# Designing an antibody against phosphoribosyl-AMP cyclohydrolase

A tryptophan on a helix, flanked by charged and polar residues, marks this site on phosphoribosyl-AMP cyclohydrolase from a Calditrichota bacterium. The binder is an antibody Fv.

Target: MSFLRKKKHGSNGHGARQGSGEFVLDDEHQVVLNSRGLVPVVLQDIISDEVLHLGYMDRWALNSTLEEKTVYYYRRSSGRLEKFGEKKGLEYEVKSIKLDRSRRSILMKVLSRDESTVIESSFIHEIEVLTER

Starting design: VH: EVQLQESGPSLVKPSQTLSLTCSVTGDSVTRFYWSWIRKFPGNKLEYMGYITISGKPTYHPSLKSRISITRDTSKNQHYLQLSSVTTEDTATYYCANIYFDYWGEGTLVTVSA VL: DIVLTQSPATLSVTPGDSVSLSCRASQSVSNMLHWYQQKSHESPRLLIKYASNLESGIPSRFSGSGSGTDFTLSINSVETEDFGMYFCQQDGTDYWTFGGGTKLEIK

This is the structural model for those sequences.
């Protein structure tokens, strides 16, 4: 309730917008959730610019991510929120947030809170791109 | 597999505080938002409030002066307290996750002089 | 508060009948409306989320439709296990609410 209150001018609250399929990120920005209440989110390492992951957030993942500045995502296979990197003992701090032009996807630049660990991309299967000559 | 079980007294006197426990098994209490819902006689359901992954509660405004939702991560439990109860608080109380796909069995609490 | 009005309050049917249950919201909730079943002496069970998305493990005879203010839960060929209460619930606003329910009972 209180964390999911409607936005006010001069307040940096966030939450679902009444009567719409949107989630308000701040006073000036909102994202459109799809028909299952989700938005795709790209995670990118702020130091190397490597794309780390493509995941999905629902309103609760967005809420916790914005509240804690720590990446949570909605894991569709389990139906629960997960902290990104938790199985490896890692946490990722949100450093910046951008929306695409249509406000239907999010780019988050993130930084690992664990100084001793190299951030690994989940994009690990390489496919050769064949070119014709 | 997540399982939820409510426990607490089945009878509470008016003006007292109703206190209920939701015990979570099969996963950590810190991995979900947890909520409380009650069902009145006559089958009316009322959402009461929730607690976030970080332990921050949010309450329905109609209950805001009387309700407290807390948790104990070491016991893997979350709790409902409702103060200054009246006979109108007689209901079956359920704990659930925020997605309402995991519910406890419910516990009937009767408020009677 | 957004009021969810369910109709009919009671629906008496014979197994095999196909039925539709209505939920009307006093204001638009977009697609943020969900349907639950509650049988006697059981906790509620989620059937449909976001108006039309069938929850895993729910029989395909259940379906949902609608958006905005008018929503329908349909049961194609009611089975004996389907009798009980059906509730709609909205979470498209600050104050989540449930409908008053429709009782599905044997004729």
């Amino acid at each position: 309730m209180s964390f999911l209150r409607k936005k006010k001018h001069g307040s940096n609250g966030h939450g679902a917008r009444q009567g719409s399929g949107e989630f308000v990120l701040d006073d000036e920005h909102q994202v459109v959730l799809n028909s299952r209440g989700l938005v795709p989110v790209v995670l990118q390492d702020i130091i190397s610019d490597e794309v780390l992951h493509l995941g999905y957030m629902d309103r609760w993942a967005l809420n916790s991510t914005l509240e804690e500045k720590t990446v949570y995502y909605y894991r569709r296979s389990s139906g629960r929120l997960e902290k990104f990197g938790e199985k490896k003992g890692l946490e990722y701090e949100v450093k910046s947030i951008k929306l695409d032009r249509s406000r239907r996807s999010i780019l988050m630049k993130v930084l690992s809170r664990d100084e001793s660990t190299v951030i690994e991309s989940s994009f690990i299967h390489e496919i050769e791109v064949l070119t014709e000559r | 597999e997540v399982q939820l079980q409510e426990s607490g007294p089945s009878l509470v006197k008016p003006s007292q505080t109703l206190s209920l426990t939701c015990s979570v098994t099969g996963d950590s209490v810190t991995r979900f938002y947890w909520s409380w819902i009650r069902k009145f006689p006559g089958n009316k359901l009322e959402y009461m409030g929730y607690i976030t992954i970080s332990g921050k509660p949010t309450y329905h405004p109609s209950l805001k002066s009387r309700i407290s939702i807390t948790r104990d991560t070491s016991k893997n439990q979350h709790y409902l307290q409702l103060s200054s109860v009246t006979t109108e608080d007689t209901a079956t109380y359920y704990c659930a996750n925020i997605y309402f796909d995991y519910w406890g069995e419910g516990t009937l609490v009767t408020v009677s002089a | 508060d957004i009021v969810l009005t369910q109709s009919p309050a009671t629906l008496s049917v014979t197994p095999g009948d196909s039925v539709s249950l209505s939920c009307r919201a006093s204001q638009s909730v977009s697609n943020m409306l969900h349907w639950y079943q509650q049988k006697s002496h059981e906790s509620p069970r989620l059937l449909i989320k976001y108006a039309s998305n069938l929850e895993s493990g729910i029989p395909s005879r259940f379906s949902g439709s609608g958006s905005g203010t008018d929503f329908t839960l349909s049961i194609n060929s009611v089975e004996t296990e389907d009798f009980g209460m059906y509730f709609c619930q909205q979470d498209g606003t600050d104050y989540w609410t449930f409908g008053g329910g429709t009782k599905l009972e044997i004729k």

Every structure here is modelled, and every effect on binding comes from a computed interface score rather than an experiment. Numbering is sequential along each chain. Binder residues carry VH or VL, and unmarked residues, such as that tryptophan, W60, are the target's.

1. VH D27 forms a salt bridge with R80, VH Y50 rests against W60, and VH T58 has no stable contact. What do VH D27E, Y50K and T58S do together? Prediction: The mutant is inferior by the score. The lysine still meets W60, but the salt bridge disappears. Losing either the bridge or the aromatic ring could be responsible.

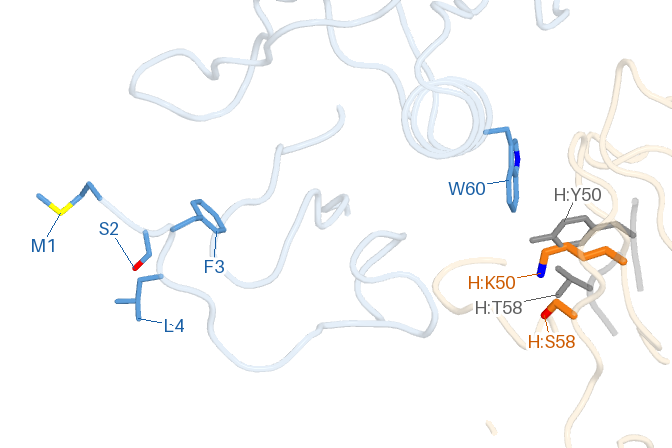
VH Y50K and T58S near W60 and M1 to L4, with old side chains gray, new ones orange and target residues blue. Throughout, dashed lines are the polar contacts of just the one model drawn; some don't hold up in repeat predictions, and the text doesn't count them.

2. What if VH Y50T alone replaces that ring beside W60? Prediction: This too scores as inferior to the starting design. Threonine makes no lasting contact, suggesting that the position needs enough bulk to reach W60.

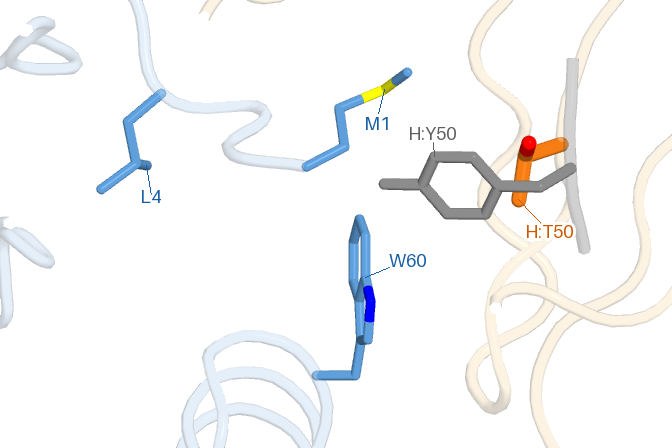
VH Y50T with M1, L4 and W60.

3. VH R31 pairs its charge with E86. How does VH R31F fare? Prediction: The score is essentially unchanged. Phenylalanine only grazes L81, and the bridges to E86 and R80 both go. New contacts elsewhere, including a hydrogen bond from VH S54 to E67, may compensate.

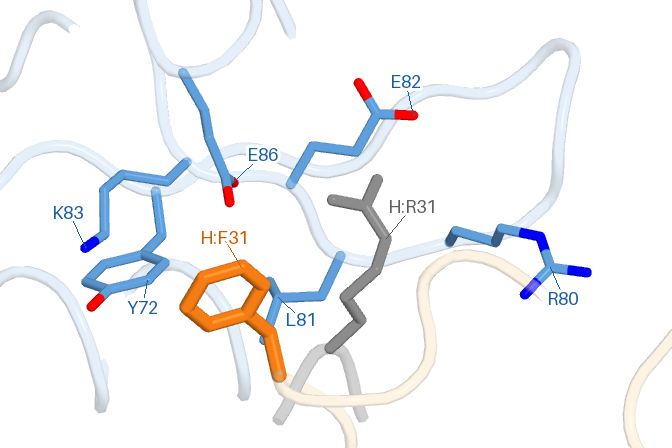
VH R31F beside R80, L81 and E86.

4. VH Y59 has no consistent partner on the target. Does VH Y59D matter? Prediction: The mutant scores about level with the start, which remains the best design so far. Aspartate finds no partner either.

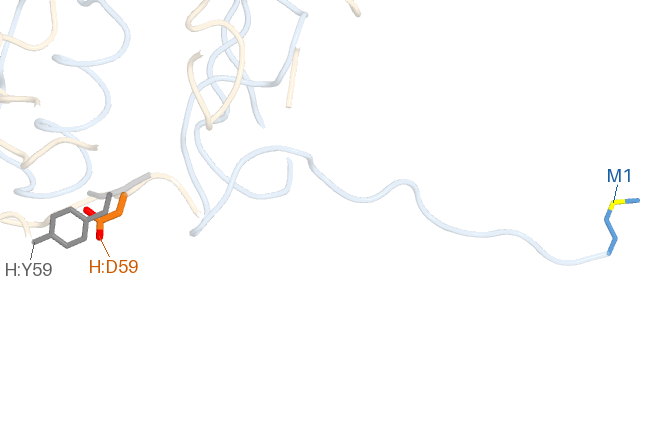
VH Y59D shown with M1.

5. VH Y99 hydrogen-bonds to D58 and lies against it, W60 and Y74, while the backbone of VL D91 bonds to R59. What follows from VH Y99H with VL D91E? Prediction: The pair is superior by the score and is carried forward. Histidine keeps the D58 bond and both aromatic neighbours, and the longer glutamate adds packing and a salt bridge with R59. Nearby VH residues gain contacts along G79 to L81. Either mutation could account for the gain.

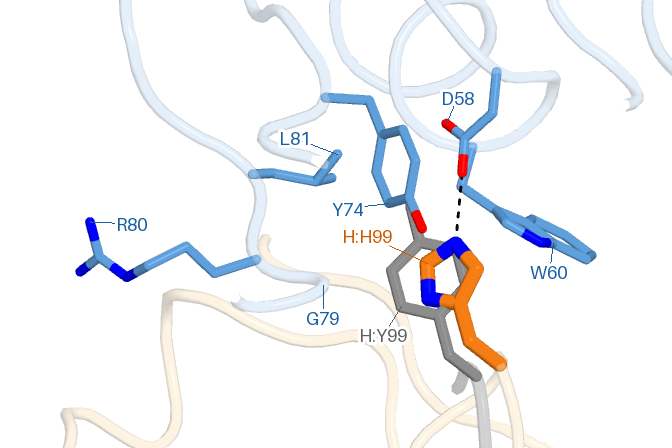
VH Y99H among D58, W60 and Y74.

6. VH I53 nestles against S64, Y72 and L81, and VH D101 brushes G79. What happens with VH I53Y and D101E? Prediction: By the score, the mutant is far inferior to the best design so far, and the model cannot place it reliably. Tyrosine may be too bulky here, though its effect is not isolated.

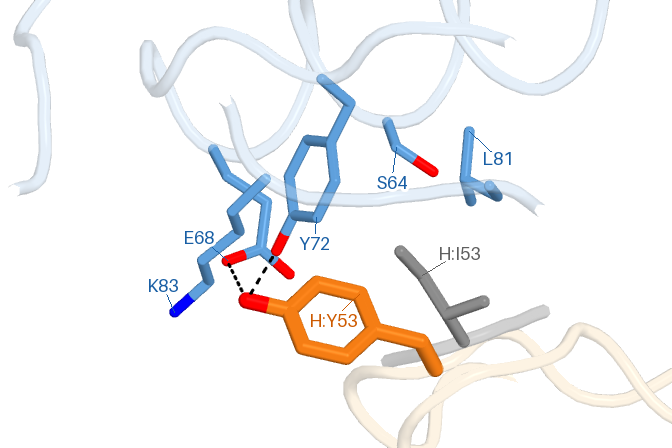
VH I53Y with S64, Y72 and L81.

7. VH Y33 lies against W60 and L81 and hydrogen-bonds to N63, S64 and the W60 backbone. What does VH Y33A do? Prediction: It is far inferior by the score, with no dependable binding geometry. Alanine presumably cannot replace either the ring's packing or the hydroxyl's bonds.

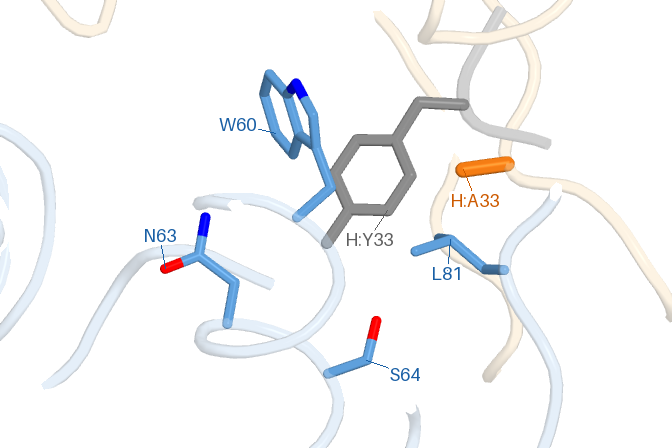
VH Y33A with W60, N63, S64 and L81.

8. How does VH Y33K, a longer, polar replacement for the same tyrosine, compare? Prediction: Again the score is far inferior and the complex uncertain. Lysine can donate hydrogen bonds, but it is flexible and charged. Both substitutions suggest a need for a flat ring with a polar tip.

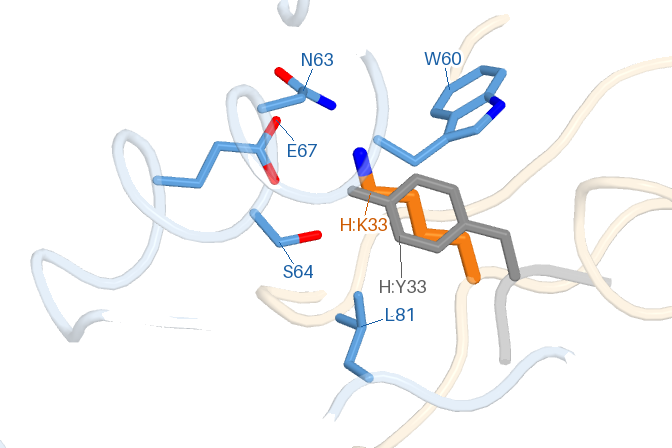
VH Y33K with W60, N63, S64 and E67.

9. VL M32 touches G21, and VL E91 holds R59 through packing, a backbone bond and a salt bridge. What comes of VL M32V with E91S? Prediction: The score hardly moves, and neither mutation is kept. Both smaller residues merely skim their partners, a loss perhaps offset by a new bond from VH S54 to E67.

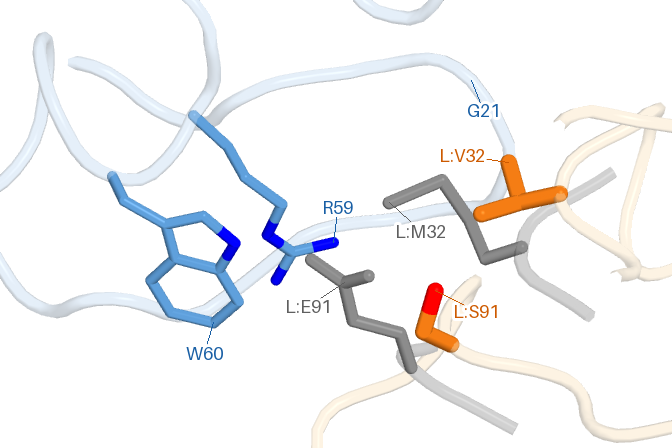
VL M32V and E91S near G21, R59 and W60.

10. VH R31 now bridges to E86, shares a backbone bond with L81 and presses against the similarly charged R80. What does VH R31H bring? Prediction: Superior by the score, this becomes the best design so far. Histidine gives up E86, keeps the other contacts and hydrogen-bonds to R80. Relief of repulsion may help, but phenylalanine also removes the charge without benefit in mutant 3, so the polar ring probably matters.

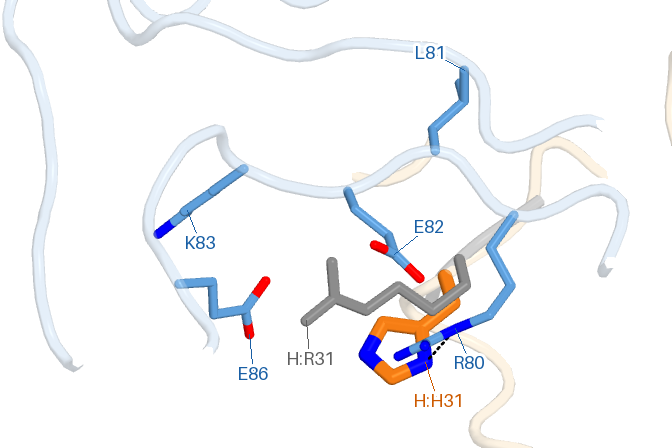
VH R31H beside R80, L81 and E86.

11. VL E91 and VL D94 both form salt bridges with R59. What if VL E91S and D94N are combined? Prediction: The result is inferior by the score. Both bridges vanish, although serine keeps the backbone bond and asparagine contacts S2. Removing both negative charges near R59 may cost more than removing one.

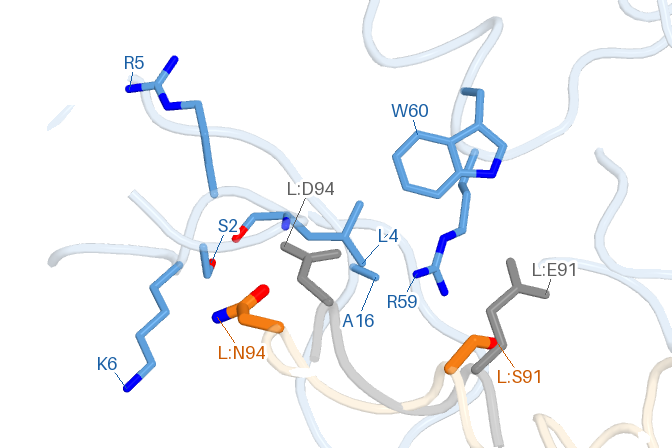
VL E91S and D94N with S2, R59 and W60.

12. VL W96 leans on W60, while VL D94 bridges to R59. How does VL D94N fare alongside W96L? Prediction: This mutant scores as superior, and both mutations stay. Asparagine hydrogen-bonds to R59, leucine still meets W60, and VL N31 gains contacts with G19. VL E91 loses its bridge too, so R59 apparently does not require one. The smaller leucine may let the interface settle differently.

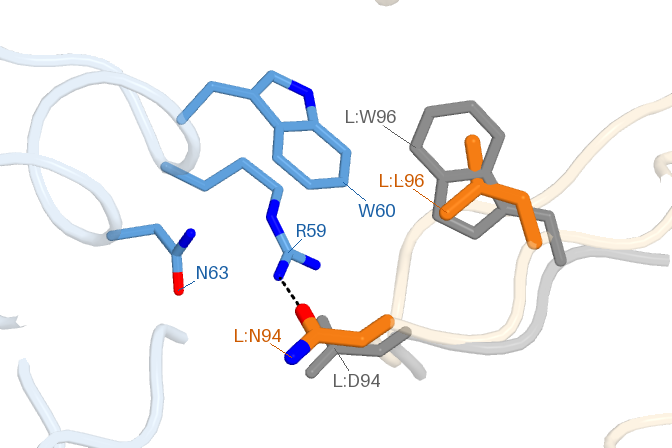
VL D94N and W96L near R59, W60 and N63, with the old binder overlaid on the new pose.

13. VH I53 sits against Y72 and L81, and VL E55 forms a salt bridge with R76. What is the effect of VH I53Q with VL E55G? Prediction: The score rates the pair inferior. Glutamine hydrogen-bonds to S64, E68 and Y72 but leaves L81, and glycine loses R76. The added bonds may not repay the lost hydrophobic contact and charge pair.

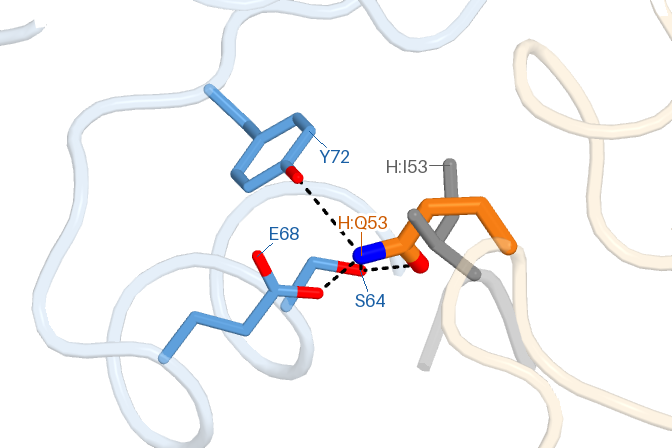
VH I53Q near S64, E68 and Y72, with the old binder overlaid on the new pose.

14. VH T30 lacks a stable contact, VH I53 meets Y72 and L81, and VL G92 just reaches R59. What about VH T30K and I53V with VL G92Y? Prediction: The trio is superior by the score and is kept. Lysine only brushes E86, and valine preserves the hydrophobic contacts. Tyrosine lies against E22 and hydrogen-bonds to it, while its backbone bonds to R59. These additions plausibly help, but no mutant tests them separately.

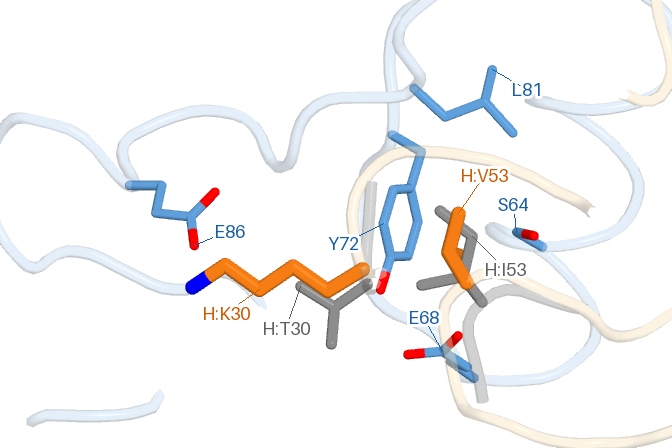
VH T30K and I53V with Y72, L81 and E86.

15. VH S54 hydrogen-bonds to E68, and VH Y102 to the S78 backbone. Where do VH S54E and Y102F lead? Prediction: They roughly tie with the best design so far and are not adopted. Glutamate bonds to Y72 and bridges to K83, but approaches the negative E68, while phenylalanine loses the S78 bond. Gains and costs may cancel.

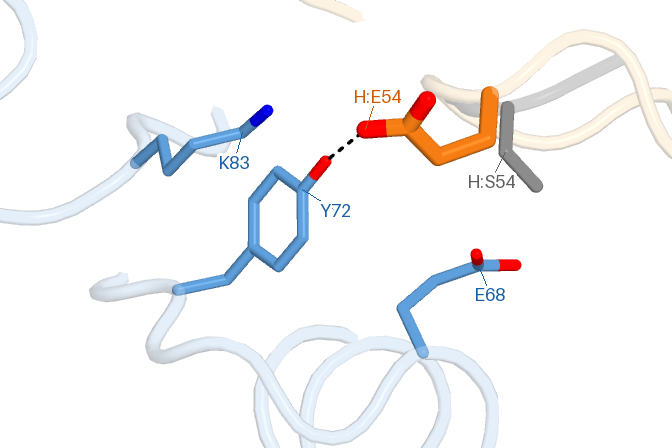
VH S54E among E68, Y72 and K83.

The best design overall is mutant 14, far superior to the start by the score and modelled with a confident interface. It carries VH T30K, R31H, I53V and Y99H, and VL D91E, G92Y, D94N and W96L.

Final design: VH: EVQLQESGPSLVKPSQTLSLTCSVTGDSVKHFYWSWIRKFPGNKLEYMGYITVSGKPTYHPSLKSRISITRDTSKNQHYLQLSSVTTEDTATYYCANIHFDYWGEGTLVTVSA VL: DIVLTQSPATLSVTPGDSVSLSCRASQSVSNMLHWYQQKSHESPRLLIKYASNLESGIPSRFSGSGSGTDFTLSINSVETEDFGMYFCQQEYTNYLTFGGGTKLEIK

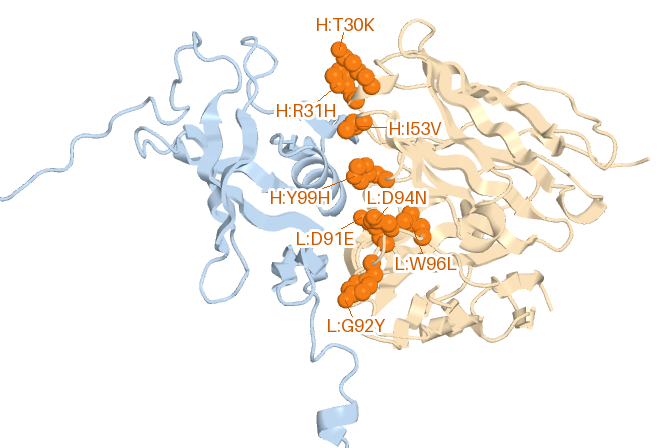
The final complex, with the target pale blue, the binder pale orange and changed side chains as orange spheres.

The predictions favor surrounding W60 with tyrosines at VH 33 and VH 50, supported by VH I98, VH H99 and VL L96, and placing histidine at VH 31 beside R80. On the less direct evidence of combined mutations, they also favor a compact hydrophobic residue at VH 53 against Y72 and L81, tyrosine at VL 92 against E22, and polar partners for R59 at VL 91 and VL 94. They argue most strongly against removing the ring of VH Y33, and also against shrinking VH Y50, making VH 53 bulky or polar, or neutralizing both acidic residues beside R59.